# Designing a minibinder against a DUF3783 domain-containing protein

The target is a DUF3783 domain-containing protein from Clostridiaceae.

Target sequence: MDNNSSMLAYGFSDEENEILNSLCSEGSLKFKIIKNTMANMKVKDIVNGLMIEVYDKEMPEEKAILFNNIEDHKLEELIARIRANKNLGCILAVVTKTSKEWTFKELLRELLREREWYKNNSNKRA

Starting binder sequence: QSEREMREELREYLEELNERFPGKIEIEFPDDEDDGELYIRIFFDPEASKEEKRRFIESIIEIFEKFDSENLRRAVDFFRDYLEELQ

Predicted starting complex, target first:
């Protein structure tokens, strides 16, 4: 049995984090909060239980959830429950072998760039 | 030798460091450990120069390298990367 599955959440309020934590508890997932002071930490180190805050930088005001090492069936169910709650509207992403080596700041910037590119290209078909 | 002894020795080094530099490092060890987290917070005094910040981080690395701990080694990797960006 693999206890390595986790959800990482950035940018949510305390009340929203309690809801996400409850979802993780129901699914036997670890829940971790990414703070804006952790911008320079690699995602893999956050997953593995290291939390280093440096109080000197600002991060975008965005909500994001990162899914680490979650089976497809459980992941689909979890995403559906998150999307059913409009207060949890956010960027959703799966941690990959490549992205776990990035800092959270780098990963979030890439996700925002991808969202903007997709918006621009999907408009071309209208 | 023991986890408790390591934590106490580490705190003593960090307390001395905090008295000498215009900054502060705080560390919180997990209580129990199925999914405990090692928490480190770095605060710099607003007037700390770039060189003072560099020396503070370098001193933390030297202290952490005295201990045989995987989490401290990962923290050292983070601090080495931070030094490169601080330039």
């Amino acid at each position: 049995m693999d206890n390595n599955s986790s959800m990482l959440a950035y940018g949510f309020s305390d009340e929203e984090n309690e809801i996400l934590n409850s979802l993780c508890s129901e699914g036997s997932l670890k829940f971790k909060i990414i703070k804006n002071t952790m911008a320079n930490m690699k995602v893999k180190d956050i997953v593995n239980g290291l939390m280093i805050e440096v109080y000197d930088k600002e991060m975008p005001e965005e909500k994001a959830i990162l899914f680490n090492n979650i089976e497809d069936h459980k992941l689909e169910e979890l995403i559906a429950r998150i999307r059913a709650n409009k207060n949890l509207g956010c960027i959703l992403a799966v941690v990959t072998k490549t992205s776990k080596e990035w800092t959270f700041k780098e990963l979030l910037r890439e996700l925002l760039r991808e969202r903007e590119w997709y918006k621009n290209n999907s408009n071309k078909r209208a | 030798q023991s986890e408790r002894e390591m934590r106490e020795e580490l705190r003593e080094y960090l307390e001395e460091l905090n008295e000498r530099f215009p900054g502060k490092i705080e560390i919180e060890f997990p209580d129990d450990e199925d999914d405990g987290e090692l928490y480190i917070r770095i605060f710099f005094d607003p007037e700390a120069s770039k060189e003072e910040k560099r020396r503070f981080i370098e001193s933390i690395i030297e202290i952490f390298e005295k201990f045989d701990s995987e989490n401290l080694r990962r923290a050292v990797d983070f601090f080495r990367d931070y030094l490169e960006e601080l330039q």

Every structure and outcome here comes from computational prediction, and none is measured in an experiment.

## Step 1

What do E37D and D81R do to the starting binder?

They are predicted to improve binding, and this design becomes the running best. In a binder loop, the shorter Asp37 keeps the salt bridge to target Lys32 and adds contact with target Met51. On binder helix 3, Asp81 only grazed target Lys42, whereas Arg81 lies against it, despite their like charges, and hydrogen-bonds to the target's Asn40 backbone. Either mutation could supply the gain.

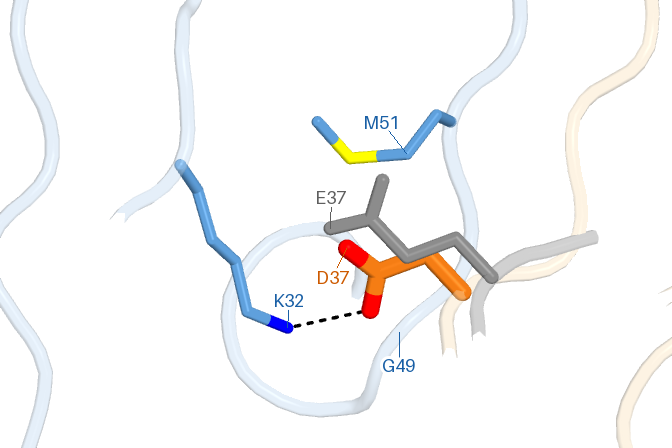
E37D beside target Lys32, Gly49 and Met51, with the old side chain gray, the new one orange and target residues blue. Here and below, any dashes link polar atoms that lie close in one sampled model; the text follows the consensus of the predictions, so the two can differ.

## Step 2

How does the binder's loop respond to D35E and D37N?

Predicted binding is essentially unchanged, so the running best stays. Binder Glu35 forms a salt bridge with target Lys30, which Asp35 scarcely reached, while Asn37 replaces the salt bridge to target Lys32 with a hydrogen bond. Gaining one charge pair may offset losing the other.

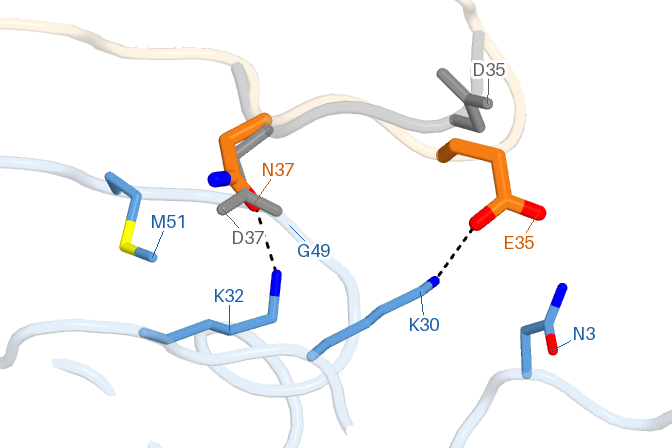
D35E and D37N with target Lys30, Lys32, Gly49 and Met51.

## Step 3

What follows from F78A and R81Y on helix 3?

The pair is predicted to be harmless, but brings no gain and is not kept. Binder Phe78 rested against target Asn40, Met41, Ile52 and Val54, while Ala78 hardly reaches the surface. Binder Tyr81 loses the backbone hydrogen bond but removes a like charge beside target Lys42, and binder Tyr82 now meets target Asn40. These changes may compensate for the missing ring.

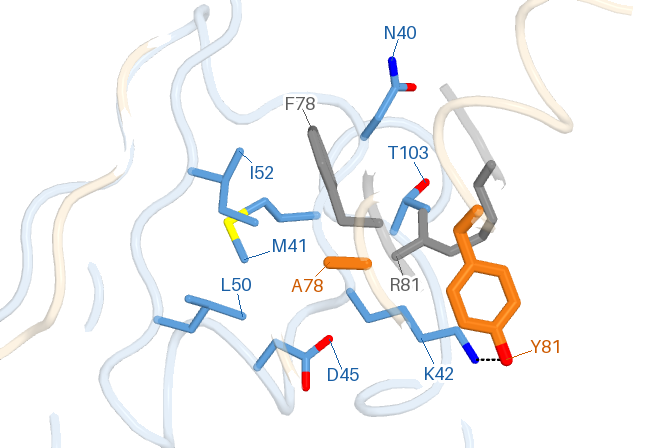
F78A and R81Y near target Asn40, Met41, Lys42 and Ile52.

## Step 4

How do I42V and R81Q compare with the running best?

This design scores above it, and both mutations carry forward. On binder strand 2, the smaller Val42 preserves the backbone hydrogen bonds to target Glu53 and Tyr55 and the contact with target Val54. Binder Gln81 gives up arginine's hydrogen bond and only brushes target Lys42 and Thr103. Relief of repulsion near that lysine may help, as may valine's fit in a strand, but the effects are not separated.

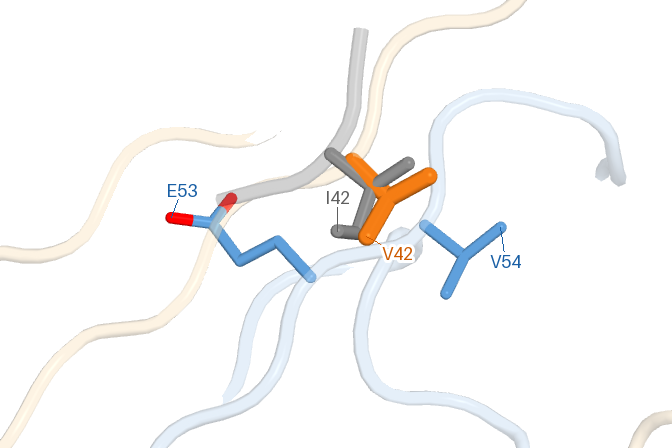
I42V opposite target Glu53 and Val54.

## Step 5

What happens when R74K and Y82K put lysines on helix 3?

Predicted binding is reduced, and both are discarded. Binder Tyr82 lay against target Val54 and hydrogen-bonded to target Asp56. Lys82 makes a salt bridge to that aspartate but leaves the valine, so a charge pair may be a poor substitute for the ring. Binder position 74 also shifts from target Asn48 to Leu50 and could contribute.

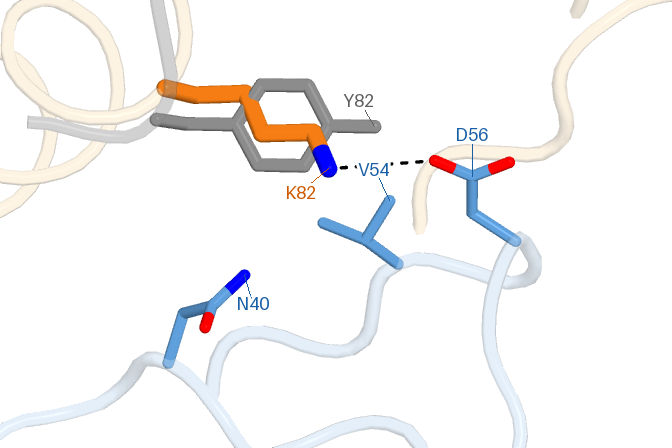
Y82K with target Asn40, Val54 and Asp56.

## Step 6

Where do D37F and I40L leave the design?

It scores about level with the running best, which stays. Binder Phe37 trades the salt bridge to target Lys32 for contact along target Asn48, Gly49 and Leu50, and takes over binder Leu38's backbone bond to that glycine. Binder Leu40 keeps isoleucine's contacts, and binder Tyr39 gains hydrogen bonds to target Lys35 and Glu53. The salt bridge seems replaceable when other contacts form.

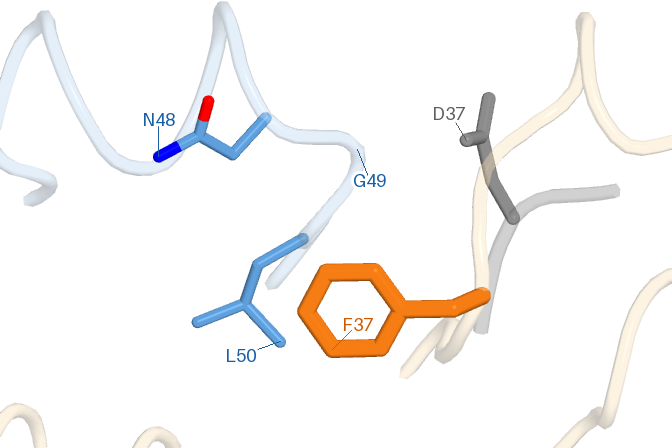
D37F near target Asn48, Gly49 and Leu50, with the old binder laid onto the new pose.

## Step 7

What is the effect of D37V with R41M?

The design scores far below the running best and is dropped. Binder Val37 still touches target Gly49 and Met51, and binder Met41 still touches target Glu53, but the salt bridges to target Lys32 and Glu53 are gone. Removing both charges plausibly explains the fall, despite a new salt bridge from binder Arg74 to target Asp45.

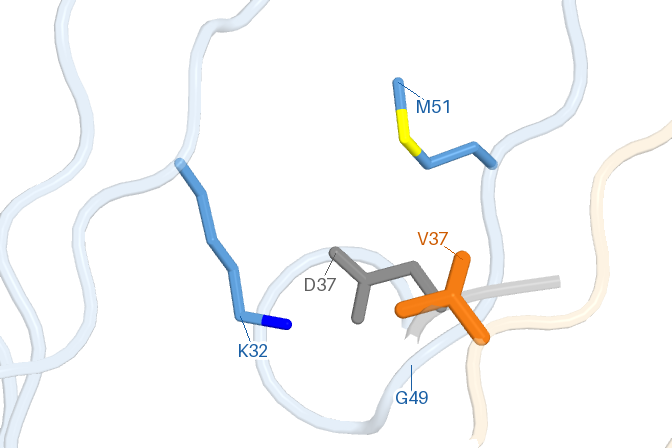
D37V alongside target Lys32, Gly49 and Met51.

## Step 8

How does strand 2 take L38N and F43I?

Together they are predicted to impair binding, so neither stays. Binder Asn38 retains the backbone bonds to target Gly49 and Met51 but loses leucine's contact with target Leu50, a nonpolar neighbor that probably suits an amide poorly. Binder Ile43 still meets target Tyr55, although losing the aromatic ring may also matter.

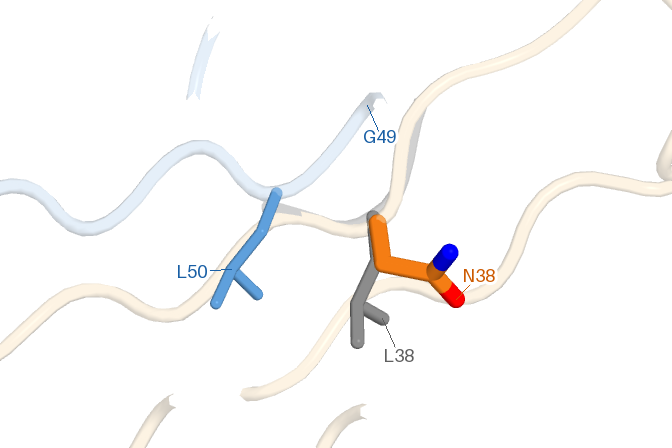
L38N next to target Gly49 and Leu50.

## Step 9

What do the acidic mutations F78D and Y82E bring?

The design comes out far behind in the prediction and is set aside. The binder's rings had covered target Met41, Ile52 and Val54. Carboxylates are costly to bury on such a surface and might also be repelled by target Asp45 and Asp56. This remains an inference, because the new binder cannot be placed reliably on the target.

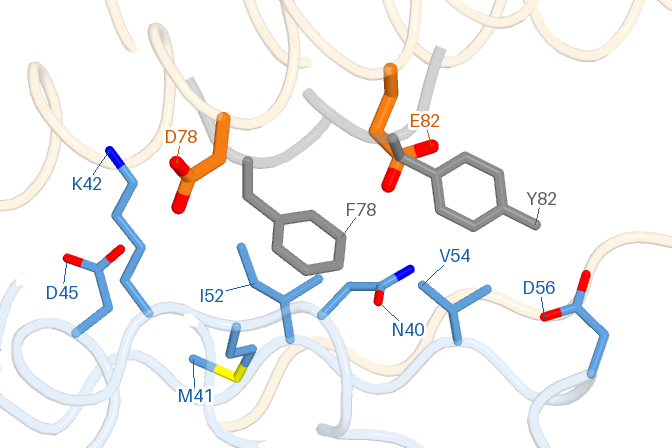
F78D and Y82E with target Met41, Asp45, Ile52, Val54 and Asp56.

## Step 10

How does the binder fare with F79L and Q81S?

It scores below the running best, which is retained. Binder Phe79 reached target Ile52, but Leu79 makes no lasting contact, and binder Ser81 loses glutamine's faint touch on target Lys42 and Thr103. The lost hydrophobic contact seems the likelier cause, though neither mutation is tested alone.

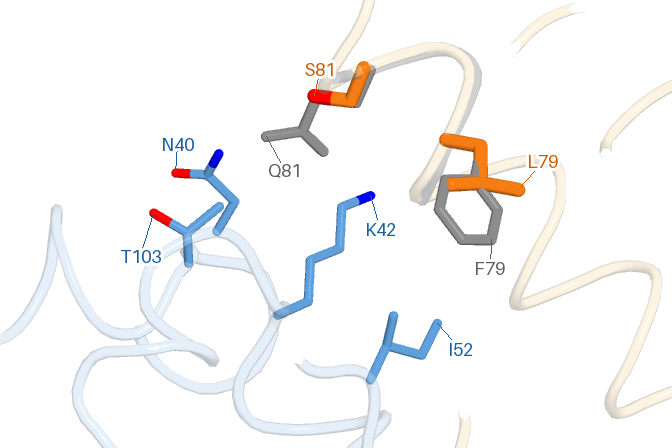
F79L and Q81S with target Asn40, Lys42, Ile52 and Thr103.

## Step 11

What comes of exchanging two rings through F78I and Y82M?

The exchange is predicted to be harmful and is not adopted. Binder Ile78 holds on to target Met41 and Ile52 but loses Asn40 and Val54. Binder Met82 touches those last two residues, yet lacks tyrosine's hydrogen bond to target Asp56. New contacts with that aspartate from binder Phe44 and Lys53 apparently do not make up the difference.

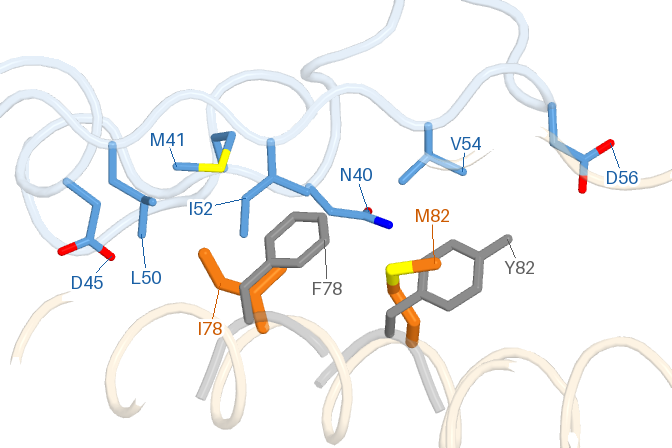
F78I and Y82M among target Asn40, Met41, Ile52, Val54 and Asp56.

## Step 12

What happens with R41N and V42N in strand 2?

Predicted binding is reduced, leaving the running best in place. Binder Asn41 loses arginine's salt bridge to target Glu53. Binder Asn42 keeps its backbone bond to that glutamate but loses the one to target Tyr55, along with the contact on target Val54. Asparagine generally favors strands less than valine does, which may loosen this end of the pairing.

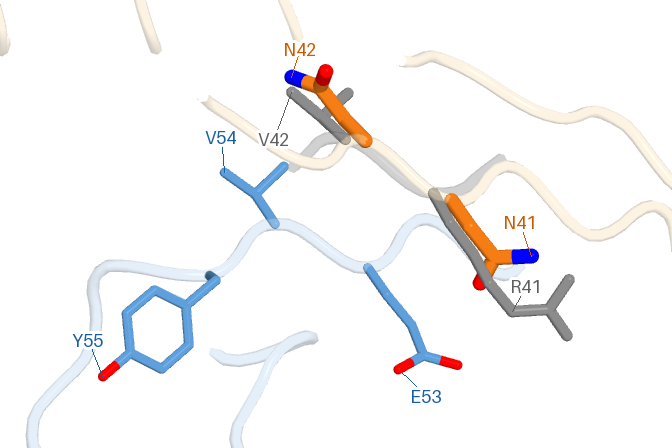
R41N and V42N across from target Glu53, Val54 and Tyr55.

## Step 13

How do the conservative mutations D37E and F43Y perform?

They come out behind in the prediction and are not carried forward. Binder Glu37 keeps the salt bridge to target Lys32 and the contacts with target Gly49 and Met51, while binder Tyr43 lies against target Tyr55 as phenylalanine did. The contacts do not explain the loss.

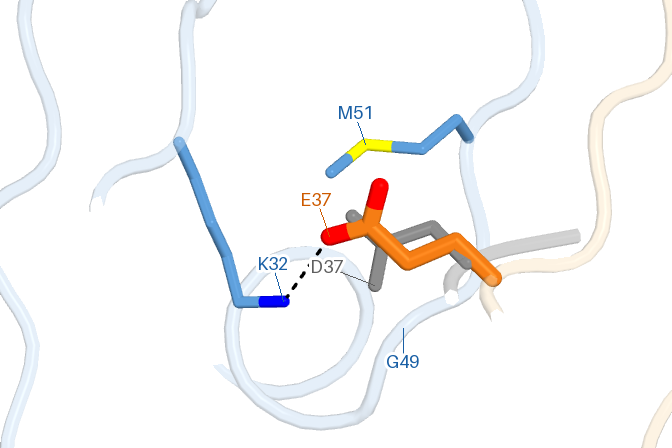
D37E facing target Lys32, Gly49 and Met51.

## Step 14

What results from introducing leucines with I40L and F78L?

The pair is predicted to impair binding and is dropped. Binder Leu40 preserves the strand pairing and the contact with target Ile52, but binder Leu78 falls short of target Val54, and binder Arg74 moves from target Asn48 to Leu50. Lost contact at position 78 is an incomplete explanation, since alanine gave up more in step 3, alongside a different mutation, without a net penalty.

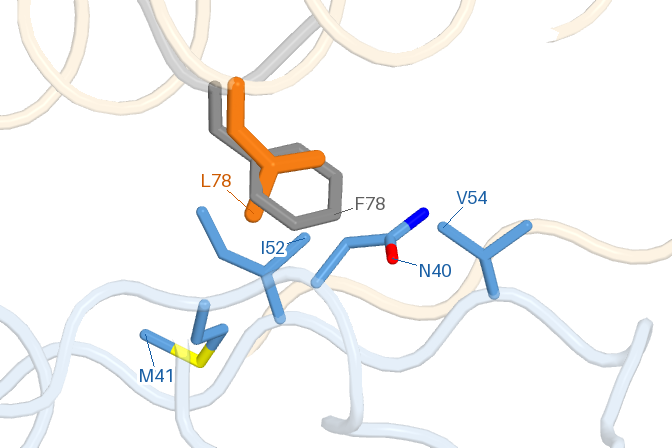
F78L with target Asn40, Met41, Ile52 and Val54.

## Step 15

Where do Y39W and F43K place the design?

It scores far above the running best and takes its place. Binder Tyr39 touched only target Met51, whereas the larger Trp39 spreads across target Lys35, Met38, Met51 and Glu53. Binder Lys43 maintains the contact with target Tyr55. An indole suits methionines and the aliphatic stems of charged residues, making tryptophan the likelier source of the gain, though lysine may share the credit.

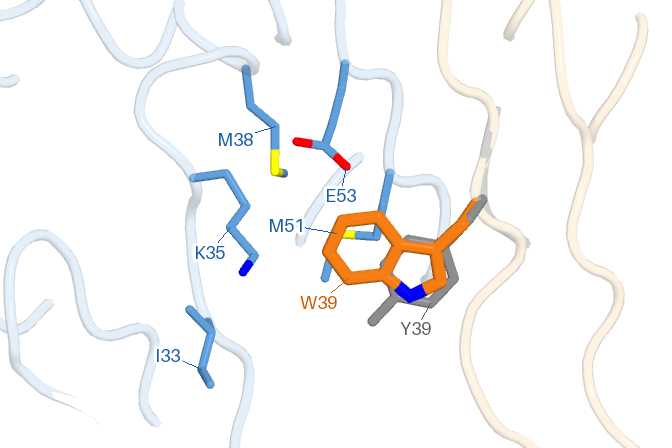
Y39W with target Ile33, Lys35, Met38, Met51 and Glu53.

## Step 16

What do D37Q and Y82L change?

Predicted binding is reduced, so both are left behind. Binder Gln37 still touches target Met51 but loses target Gly49 and the salt bridge to Lys32. Binder Leu82 stays on target Val54 without the hydrogen bond to Asp56, and binder Phe44 slips off that valine. Either lost polar interaction could contribute.

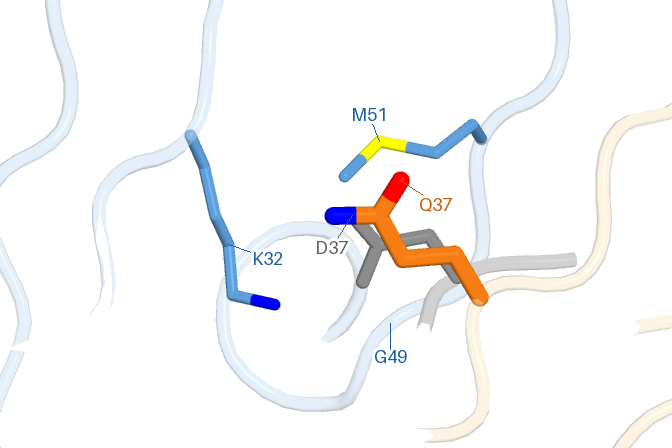
D37Q near target Lys32, Gly49 and Met51.

## Step 17

How does F44I combine with A75L?

The combination is predicted to be very harmful and is discarded. Binder Ile44 still meets target Val54, and binder Leu75 presses against target Leu50 and Ile52, which alanine only skimmed. However, binder Asp35 loses its salt bridge to target Lys30, Asp37 its contact with target Met51, and Leu38 its backbone bond to target Gly49. The added bulk may push the binder's loop and strand out of position.

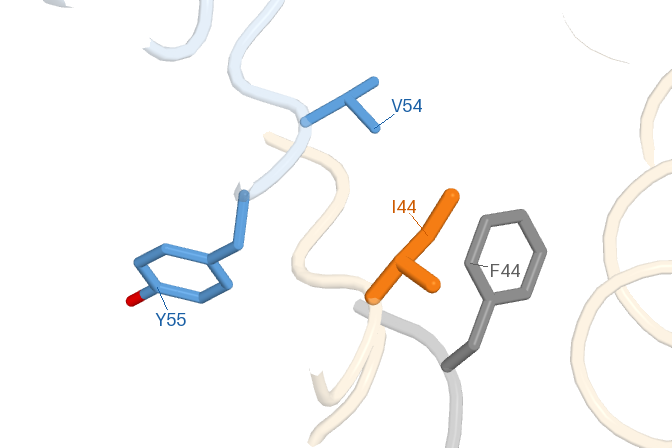
F44I beside target Val54 and Tyr55.

## Step 18

What is the outcome of R41K with N71T?

Predicted binding is about the same, and the running best stands. Binder Lys41 touches target Glu53 without arginine's salt bridge, while binder Arg74 gains one to target Asp45. Binder Thr71, like the asparagine before it, only grazes target Leu50. A positive charge near the glutamate may suffice, or the new bridge may compensate.

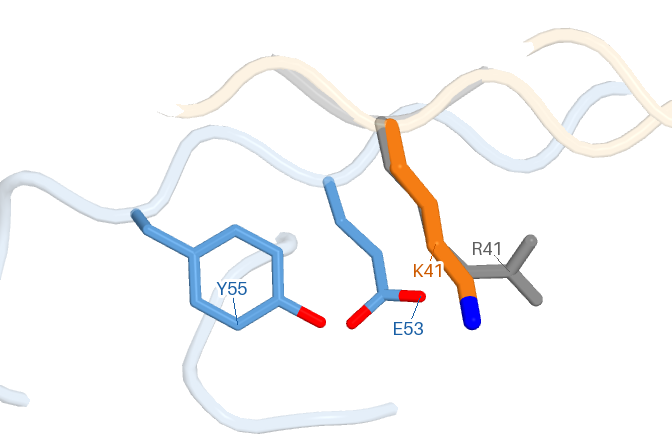
R41K with target Glu53 and Tyr55.

## Step 19

How do K43M and F78S affect the design?

They are predicted to be harmless, with no gain, and are not kept. Binder Met43 stays against target Tyr55, but Ser78 makes only faint contact where the ring sat, and binder Trp39 loses target Met38. Binder Phe44 and Lys53 now meet target Asp56, and binder Arg74 meets target Asp45, which may balance those losses.

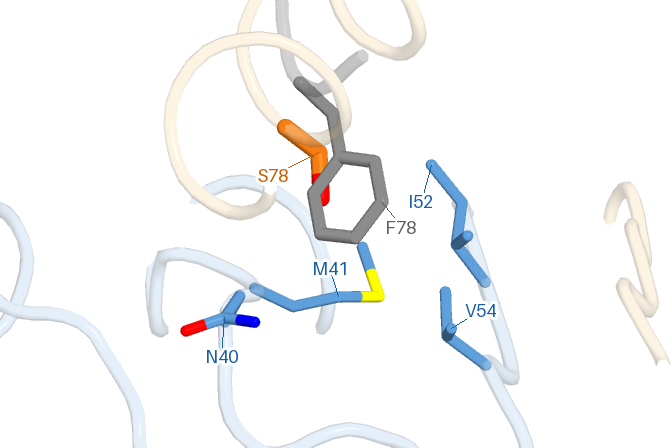
F78S near target Asn40, Met41, Ile52 and Val54.

## The overall best design

The design from step 15 is the overall best. It carries E37D, Y39W, I42V, F43K and D81Q, and its predicted binding is greatly improved over the start, with a confidently modelled interface.

Final binder sequence: QSEREMREELREYLEELNERFPGKIEIEFPDDEDDGDLWIRVKFDPEASKEEKRRFIESIIEIFEKFDSENLRRAVDFFRQYLEELQ

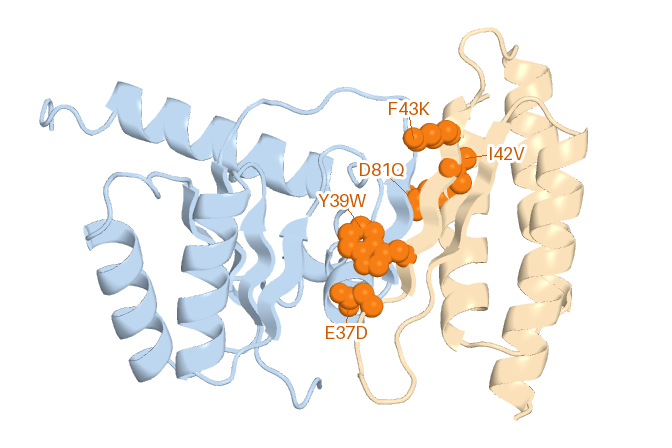
The whole final complex, with the target pale blue, the binder pale orange and side chains that differ from the start as orange spheres.

## What this target wants from a binder

The predictions favor a binder strand whose positions 38, 40 and 42 pair through backbone hydrogen bonds with target Gly49, Met51, Glu53 and Tyr55, while laying nonpolar side chains on target Leu50, Ile52 and Val54. Between them, they favor tryptophan at 39, over the target's methionines, and a positive residue at 41, beside target Glu53. Aspartate at binder position 37 suits target Lys32, though other contacts can replace that salt bridge. Binder position 43 needs no ring.

On the binder's helix, the predictions favor Tyr82, which combines contact on target Val54 with a hydrogen bond to Asp56; every design replacing it falls behind. Binder Phe79 on target Ile52 and a neutral Gln81 beside target Lys42 also belong to the favored set. Binder Phe78 covers a broad patch, yet designs with alanine or serine there hold level, so extensive contact does not prove a residue essential.

The predictions argue against acids at binder positions 78 and 82 together, asparagines in the paired strand, removing the charges at both 37 and 41, and extra bulk at 75 combined with loss of the ring at 44. Because every step changes two residues, each single-position preference remains an inference.